Target, an isochorismatase-like domain-containing protein from Clostridium: MDSYKKSTNKALLVIDIQEDMTGVTATKPHPYKNSEELINNVNSVIKLSKEKGIVVVYIKYEYRNSLLSRTLIGKLIKDTAGSEIDSRINIVSDNIYSKGKGDAFSNPNLDTFLKQNNINELFLVGLDASACVLKTSVGGKSRGYKVSVLKDAITTMDMSKMPKLLDKYSERDIVLTSVEEFEKIS

Starting design, a 94-residue minibinder: MTDEERKEYIREGFERAYPLFPMVPKEEFDEFAEIVVDASDPGDPNGFSPATLRQLLVMADLLEELRANGEELTPEVYRAIVRRAKEVVREALQ

Predicted complex (target, then binder):
């Protein structure tokens, strides 16, 4: 019996593509100008992930539901329509983890789930490339995962800043890849 | 979104919330609001800096506890909640 053979197990993290950010309830400051293109590209990666047996995980940014947060913050409030994953995103698993900070690994259940499923490589898509995607990529790398970000399946509010944002990933030795390159992995 | 638009969004949030603090002088409430506005961060979904967001969430927890206990939100209680929220965040940064 081959009880040791290490396999490279992969997961896709779909980060923060929620109704209040990209969808029907999105208002200022959130309406991402390229949300349709983002969602089309992310759905392509989700489909490819399912075909390849890559575990798909959804990350939600949520604020605790309280009177103050509903009135003062107003968006991404837990258990509201606005905090739901954008309805245009294909849901292919029940692996959904919430966070209230930029780094998705601030929810310890994410790391526990990934470890239990023998995941050692992460592919990140979603928003915002300047914040949650970057912070989660650093958080994953610091925990020993090989982290790749699909540069054509992330977005930020000011796309003119994307080249400098991508430099921040490279400077941290976070792999930048693409949907086309993702399709080619076996 | 410009810096001004982001800051305006945060200010609008505080204006919506002020009726929850009817016993707190508006000037005092606005003093804290402007600290949050000045610290605004384009990297957060709603424009809040990590530190001020954490303060607001601690305040939210303390306000829910106050409500659950049937306690009144006096100016003195408000000041204590703000002070405690700042302390919790400061300790977390240590």
């Amino acid at each position: 019996m081959d009880s040791y053979k290490k396999s490279t197990n992969k997961a896709l993290l779909v980060i923060d593509i929620q109704e209040d950010m990209t969808g029907v309830t999105a208002t200022k400051p959130h309406p991402y100008k390229n949300s349709e293109e983002l969602i089309n590209n992310v759905n392509s990666v989700i489909k490819l992930s399912k075909e390849k047996g890559i575990v798909v995980v959804y990350i939600k940014y949520e604020y605790r539901n309280s009177l103050l947060s509903r009135t003062l913050i107003g968006k991404l409030i837990k258990d509201t329509a606005g905090s739901e994953i954008d309805s245009r995103i294909n849901i292919v698993s029940d692996n959904i983890y919430s966070k209230g900070k930029g780094d998705a690994f601030s929810n310890p259940n994410l790391d526990t789930f990934l470890k239990q499923n023998n995941i050692n490589e992460l592919f990140l898509v979603g928003l915002d490339a300047s914040a949650c995607v970057l912070k989660t990529s650093v958080g994953g790398k610091s925990r020993g995962y090989k982290v790749s970000v699909l540069k054509d399946a992330i977005t930020t509010m000011d796309m003119s800043k994307m080249p400098k944002l991508l430099d921040k990933y490279s400077e941290r030795d976070i792999v930048l890849t693409s949907v086309e390159e993702f399709e080619k992995i076996s | 979104m410009t810096d001004e638009e982001r800051k305006e969004y945060i200010r609008e949030g505080f204006e919506r919330a002020y009726p929850l603090f009817p016993m707190v002088p508006k000037e005092e409430f606005d003093e804290f609001a402007e600290i949050v506005v000045d610290a605004s961060d384009p990297g957060d979904p709603n424009g809040f800096s990590p530190a001020t967001l954490r303060q607001l969430l601690v305040m939210a927890d303390l306000l829910e506890e106050l409500r659950a206990n049937g306690e009144e939100l006096t100016p003195e209680v408000y000041r204590a909640i703000v002070r405690r929220a700042k302390e919790v965040v400061r300790e977390a940064l240590q």

The site includes a hydrophobic helical stretch of the target (L67, L68, L72 and I73), the aromatic Y61 and Y63, and the basic R64, K101 and K135. The binder meets it with its first and third helices and the loop before the third. All structures and outcomes here are computed, and none has been tested experimentally.

## Round 1: P45→S/R67→A

Is the P45→S/R67→A variant predicted to bind less well than the starting design?

Yes, far less well. Binder P45 rests against target M21, Y61 and L76, with a backbone hydrogen bond to H30, whereas binder R67 only grazes target L67. The variant has no reliable pose. Losing proline's rigid, nonpolar ring is the likelier cause, though neither mutation is tried alone. Both are dropped.

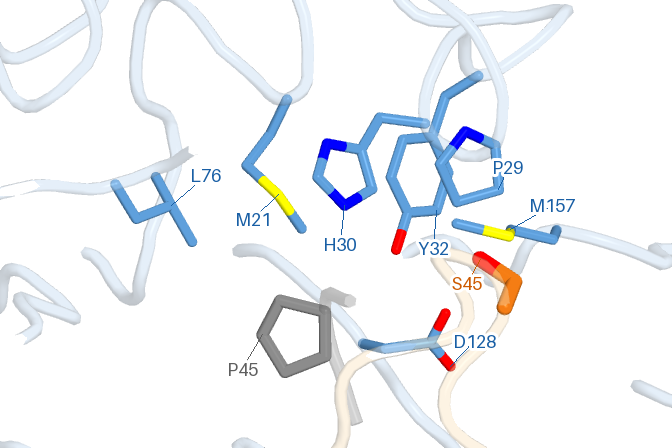
P45→S laid onto the earlier pose near target M21, H30 and L76, with the old side chain gray, the new one orange and target residues blue. Here and below, any dashes link polar atoms that lie close in one sampled model; the text follows the consensus of the predictions, so the two can differ.

## Round 2: M1→V

How does M1→V rate for predicted binding?

Very harmful, most likely. Binder M1 lies against target P29, and with the shorter, branched valine no convincing complex emerges. That small contact at the chain's end hardly explains so large a loss. M1 stays.

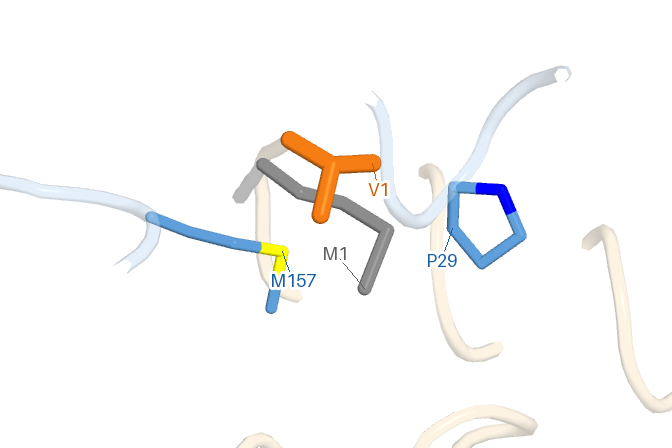
M1→V beside target P29 and M157.

## Round 3: N46→P/E64→R

How does predicted binding shift, if at all, with N46→P/E64→R?

It shifts sharply downward. Binder N46 hydrogen-bonds to target Y63 and the K75 backbone and touches I73, while binder E64 meets target S66 and the L67 backbone. The variant's placement is uncertain. Proline may distort the loop, and arginine brings positive charge near target R64, so either could be responsible. Neither is kept.

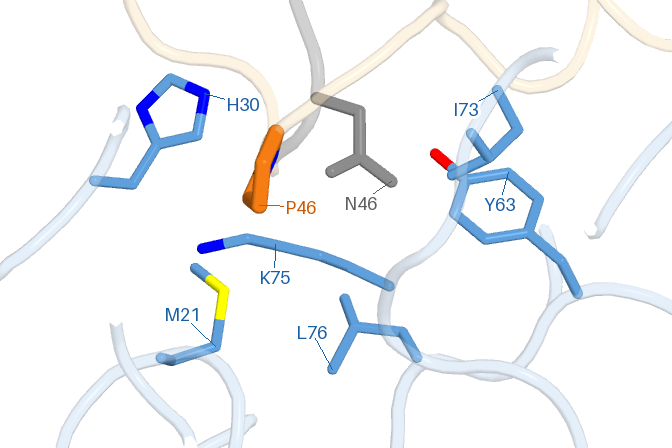
N46→P among target Y63, I73 and K75.

## Round 4: M1→V/E64→R

Is the M1→V/E64→R version expected to be a better binder than the starting design?

No, a much poorer one. The mutations alter the binder's contacts with target P29, S66 and L67, and no dependable pose results. Since M1→V does this by itself, we learn little about arginine at binder position 64. The starting design stands.

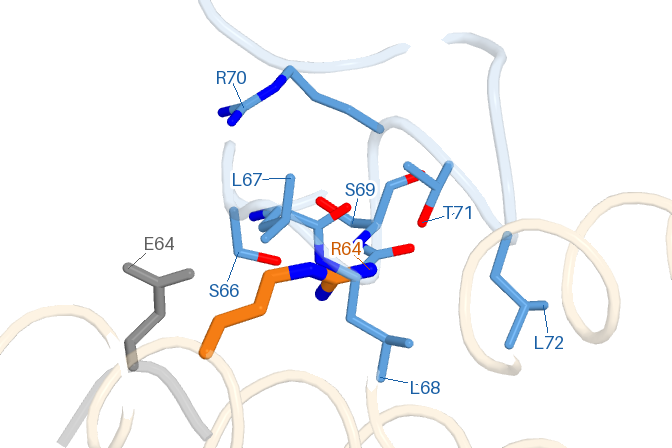
E64→R laid onto the earlier pose near target S66 and L67.

## Round 5: G43→A/A60→D

Does G43→A/A60→D improve or worsen modelled binding?

It improves it. Binder A60 simply touches target L68. D60 keeps that contact and adds a salt bridge to target R64 and a hydrogen bond to S66, plausibly because it sits where the hydrophobic patch meets polar residues. Binder position 43 only brushes the target with either side chain.

Nearby, binder L56 gains target I73, while binder L63 and E64 lose their contacts. The aspartate looks like the main contributor, although this pair cannot establish that. Both mutations are carried forward.

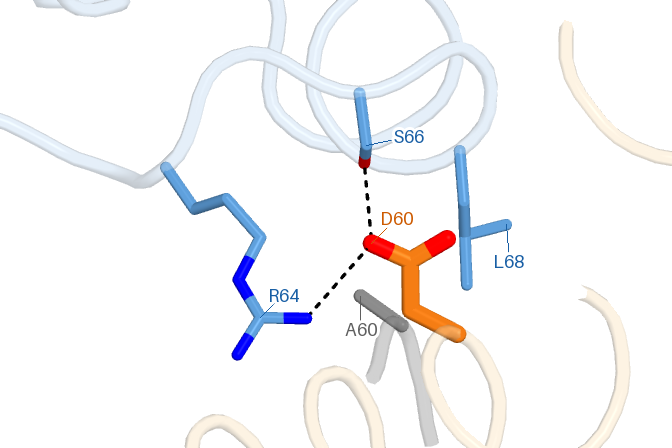
A60→D with target R64, S66 and L68.

## Round 6: D44→F/F48→V

With D44→F/F48→V in the binder, would the predicted complex be more or less stable?

Much less stable. Binder D44 hydrogen-bonds to target Y61 and Y63, which a phenylalanine side chain cannot do. Binder F48 covers target L72 and I73, and valine offers far less surface. With no trustworthy pose, the two losses cannot be separated. Both mutations are discarded.

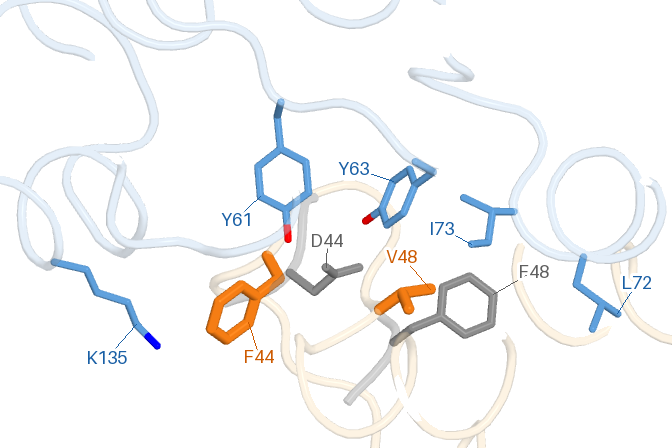
D44→F/F48→V near target Y61, Y63, L72 and I73.

## Round 7: L20→I/F48→N

Is the L20→I/F48→N variant predicted to bind less well than the best design so far?

Yes, by a wide margin, and it finds no settled pose. Binder L20 nestles against target L67, L68 and T71, where isoleucine's different branching may fit poorly. Asparagine at binder position 48 would offer a polar amide to target L72 and I73. Both variants lacking F48 fare badly, suggesting that the ring matters, but each carries another mutation. L20 and F48 stay.

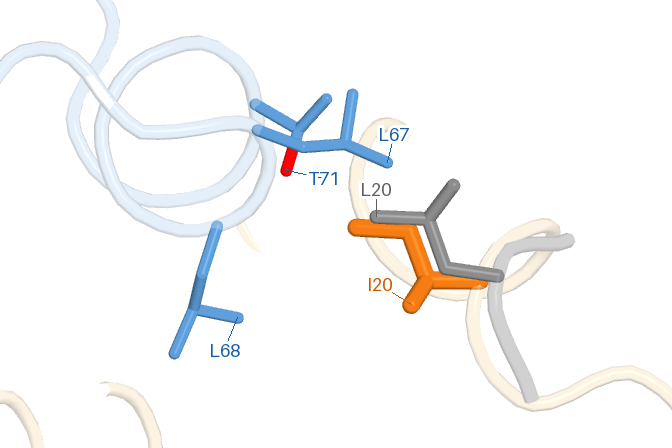
L20→I beside target L67, L68 and T71.

## Round 8: L56→G/D60→T

How does L56→G/D60→T rate for predicted binding?

Strongly harmful, most likely. Glycine removes the binder side chain covering target L72 and I73 and tends to loosen helices. Threonine gives up the charge that pairs binder D60 with target R64. Either could explain why the variant cannot be placed reliably, and neither is retained.

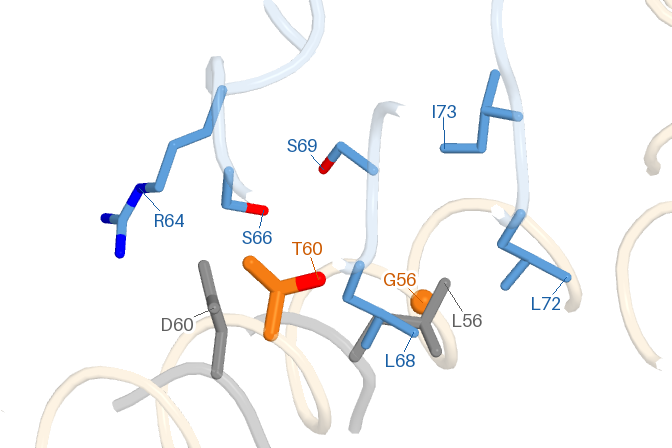
L56→G/D60→T near target R64, S66, L72 and I73.

## Round 9: L57→D

Which way, if any, does L57→D move predicted binding?

It moves it upward. Binder L57 leans against target R64, and aspartate turns that contact into a salt bridge, although binder N46 loses its hydrogen bond to target Y63. This lone mutation suggests that negative charge suits the arginine's surroundings better than a hydrophobic group does. D57 is carried forward.

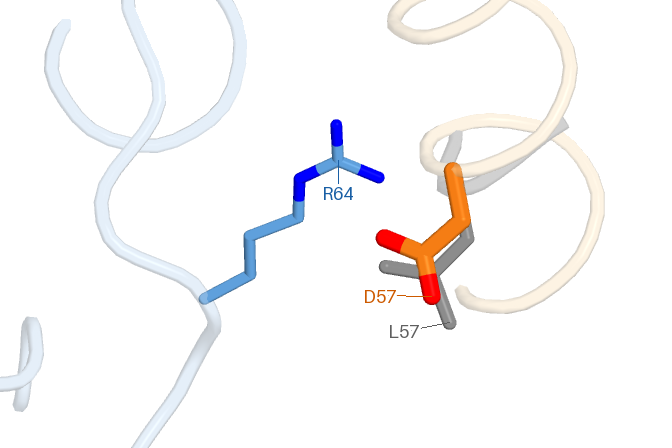
L57→D beside target R64.

## Round 10: D44→E/N46→L

Is the D44→E/N46→L version expected to bind better than the best design so far?

Yes, it is the better binder in the prediction. Binder E44 keeps the hydrogen bond to target Y61 and gives up Y63. Longer than aspartate, it also touches target K101, hydrogen-bonds to the G102 backbone and forms a salt bridge with K135. Binder L46 lies against target Y63 and K75, without asparagine's backbone hydrogen bond or I73 contact.

The loop's other contacts shift too. Binder D41 pairs with target K135, binder A43 settles against the same lysine, and binder P45 trades target M21 and L76 for C132. Glutamate's reach is a plausible explanation, but leucine may share the credit. Both are kept.

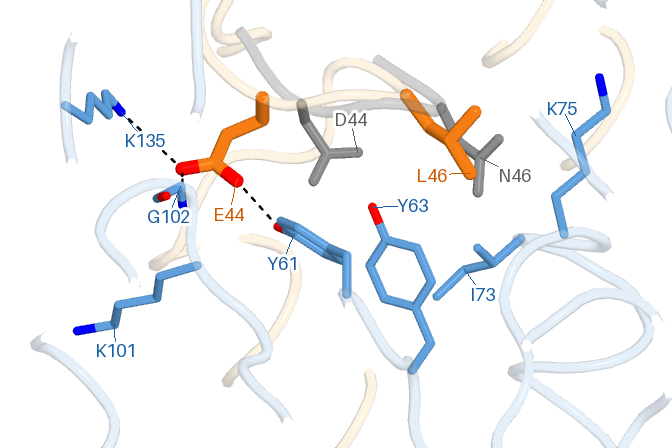
D44→E/N46→L among target Y61, Y63, K75, K101, G102 and K135.

## Round 11: A43→G

Does A43→G improve or worsen modelled binding?

Neither; it looks neutral. Binder A43 touches target K135, while glycine only skims that residue and its neighbors. The methyl group seems dispensable here, which fits the idea that D60 drove the gain in round 5. A43 remains.

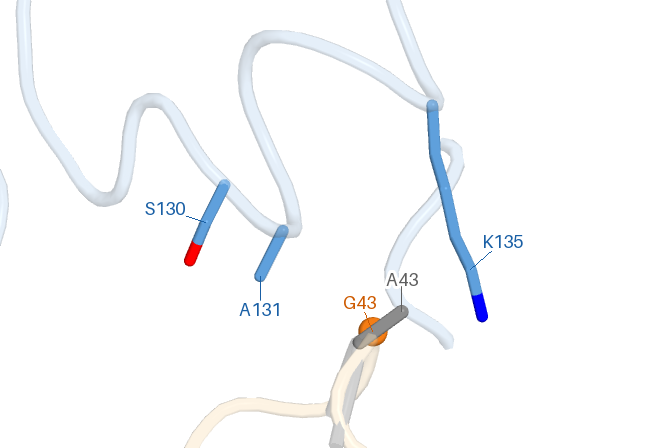
A43→G near target S130, A131 and K135.

## Round 12: E44→L/E64→N

Would E44→L/E64→N make the predicted complex more or less stable?

Less stable. Leucine loses binder E44's polar network and hardly reaches target K135. Binder E64 by now has a salt bridge to target R64, whereas asparagine makes no lasting contact. Binder D41 and A43 also let go of target K135, and binder D57 loses its backbone hydrogen bond to target R64. A new backbone bond from binder P45 to target Y63 apparently does not compensate.

Removing acids from a basic surface probably explains the decline, though their separate shares are unknown. Both glutamates stay.

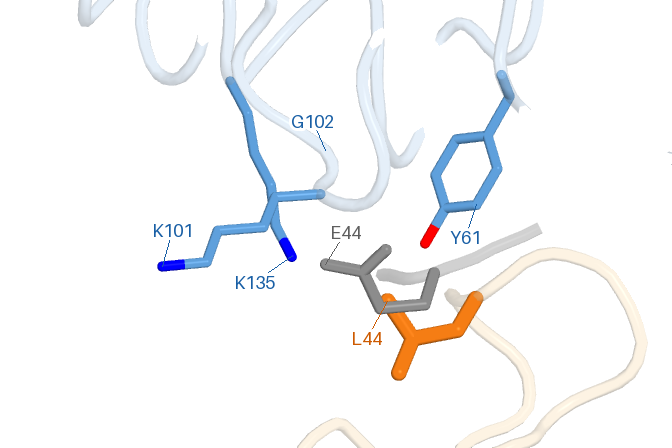
E44→L near target Y61, K101, G102 and K135.

## Round 13: D57→E

Is the D57→E variant predicted to bind less well than the best design so far?

No, about as well. At this stage binder D57 holds target R64 through a backbone hydrogen bond. Glutamate preserves it and adds some packing, while binder D60 loses a hydrogen bond to the target L68 backbone. Either acid seems acceptable, and D57 is retained.

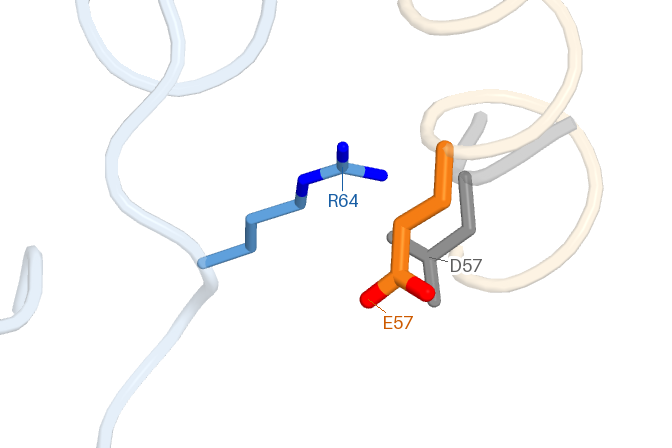
D57→E beside target R64.

## Round 14: L53→N

How does L53→N rate for predicted binding?

Neutral, most likely. Asparagine at binder position 53 rests on target Y63 as leucine does, with small rearrangements elsewhere, such as binder P45 exchanging target C132 for L76. This spot apparently does not require a hydrophobic side chain. L53 stays.

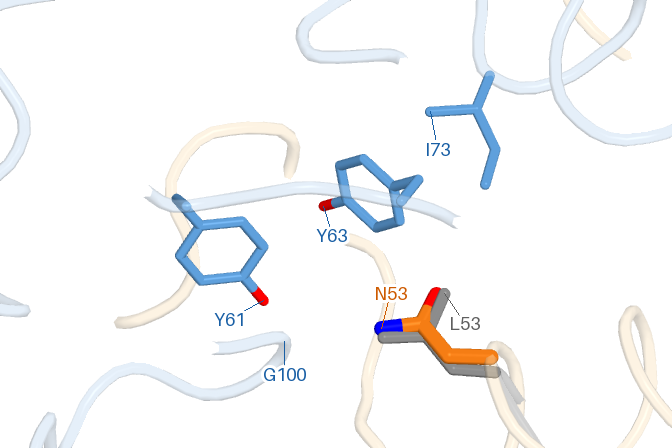
L53→N near target Y61, Y63 and I73.

## Round 15: L53→F

How does predicted binding shift, if at all, with L53→F?

It shifts downward. Phenylalanine still touches target Y63, but binder E44 loses target K101 and G102, and binder D60 loses its bond to the target L68 backbone. Since the similarly sized leucine and asparagine both fit, the larger ring may nudge neighboring contacts apart. The mutation is dropped.

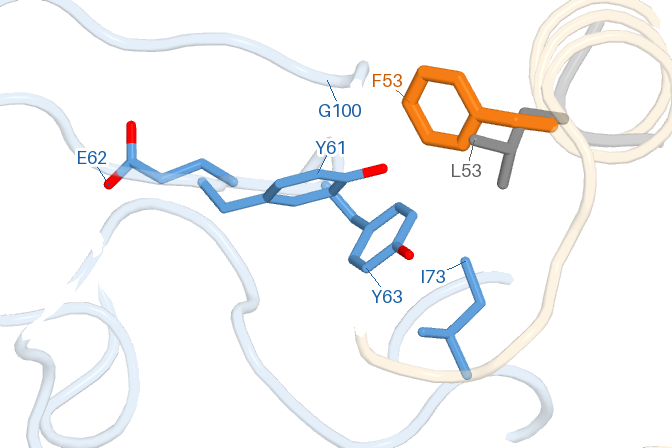
L53→F near target Y61, Y63 and I73.

## The resulting design

The best design overall comes from round 10 and carries G43→A/D44→E/N46→L/L57→D/A60→D. It is predicted to bind far better than the starting design, with a confidently modelled interface.

Final sequence: MTDEERKEYIREGFERAYPLFPMVPKEEFDEFAEIVVDASDPAEPLGFSPATLRQLDVMDDLLEELRANGEELTPEVYRAIVRRAKEVVREALQ

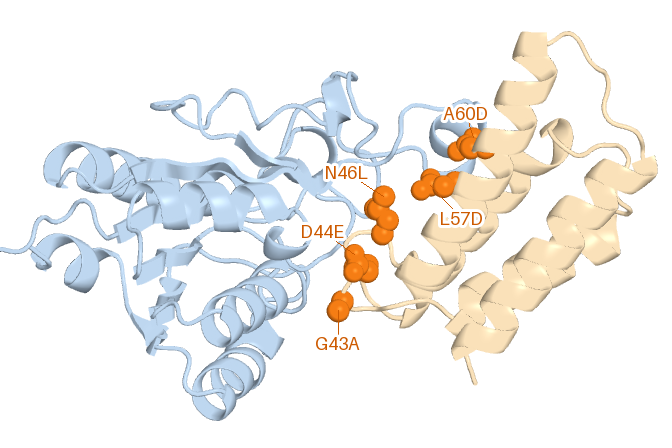
The final complex, with the target pale blue, the binder pale orange and side chains that differ from the start as orange spheres.

## What this target wants

The predictions favor a hydrophobic center bordered by acids. Binder L20, F48 and L56, supported by F14, A17, F21 and M59, cover the target's L67, L68, L72 and I73. On the third helix, the predictions favor acids at binder positions 57 and 60, which join D61 and E64 around target R64 and S66. In the binder's loop they favor E44 reaching target Y61, G102 and K135, accompanied by D41, P45 and L46.

Binder position 43 accepts alanine or glycine, 57 either acid, and 53 leucine or asparagine. The predictions argue against phenylalanine at 53 and, for unclear reasons, valine at 1. They also discourage shrinking the hydrophobic side chains, removing the acids, replacing P45 or putting proline at 46, though those cautions rest on paired mutations.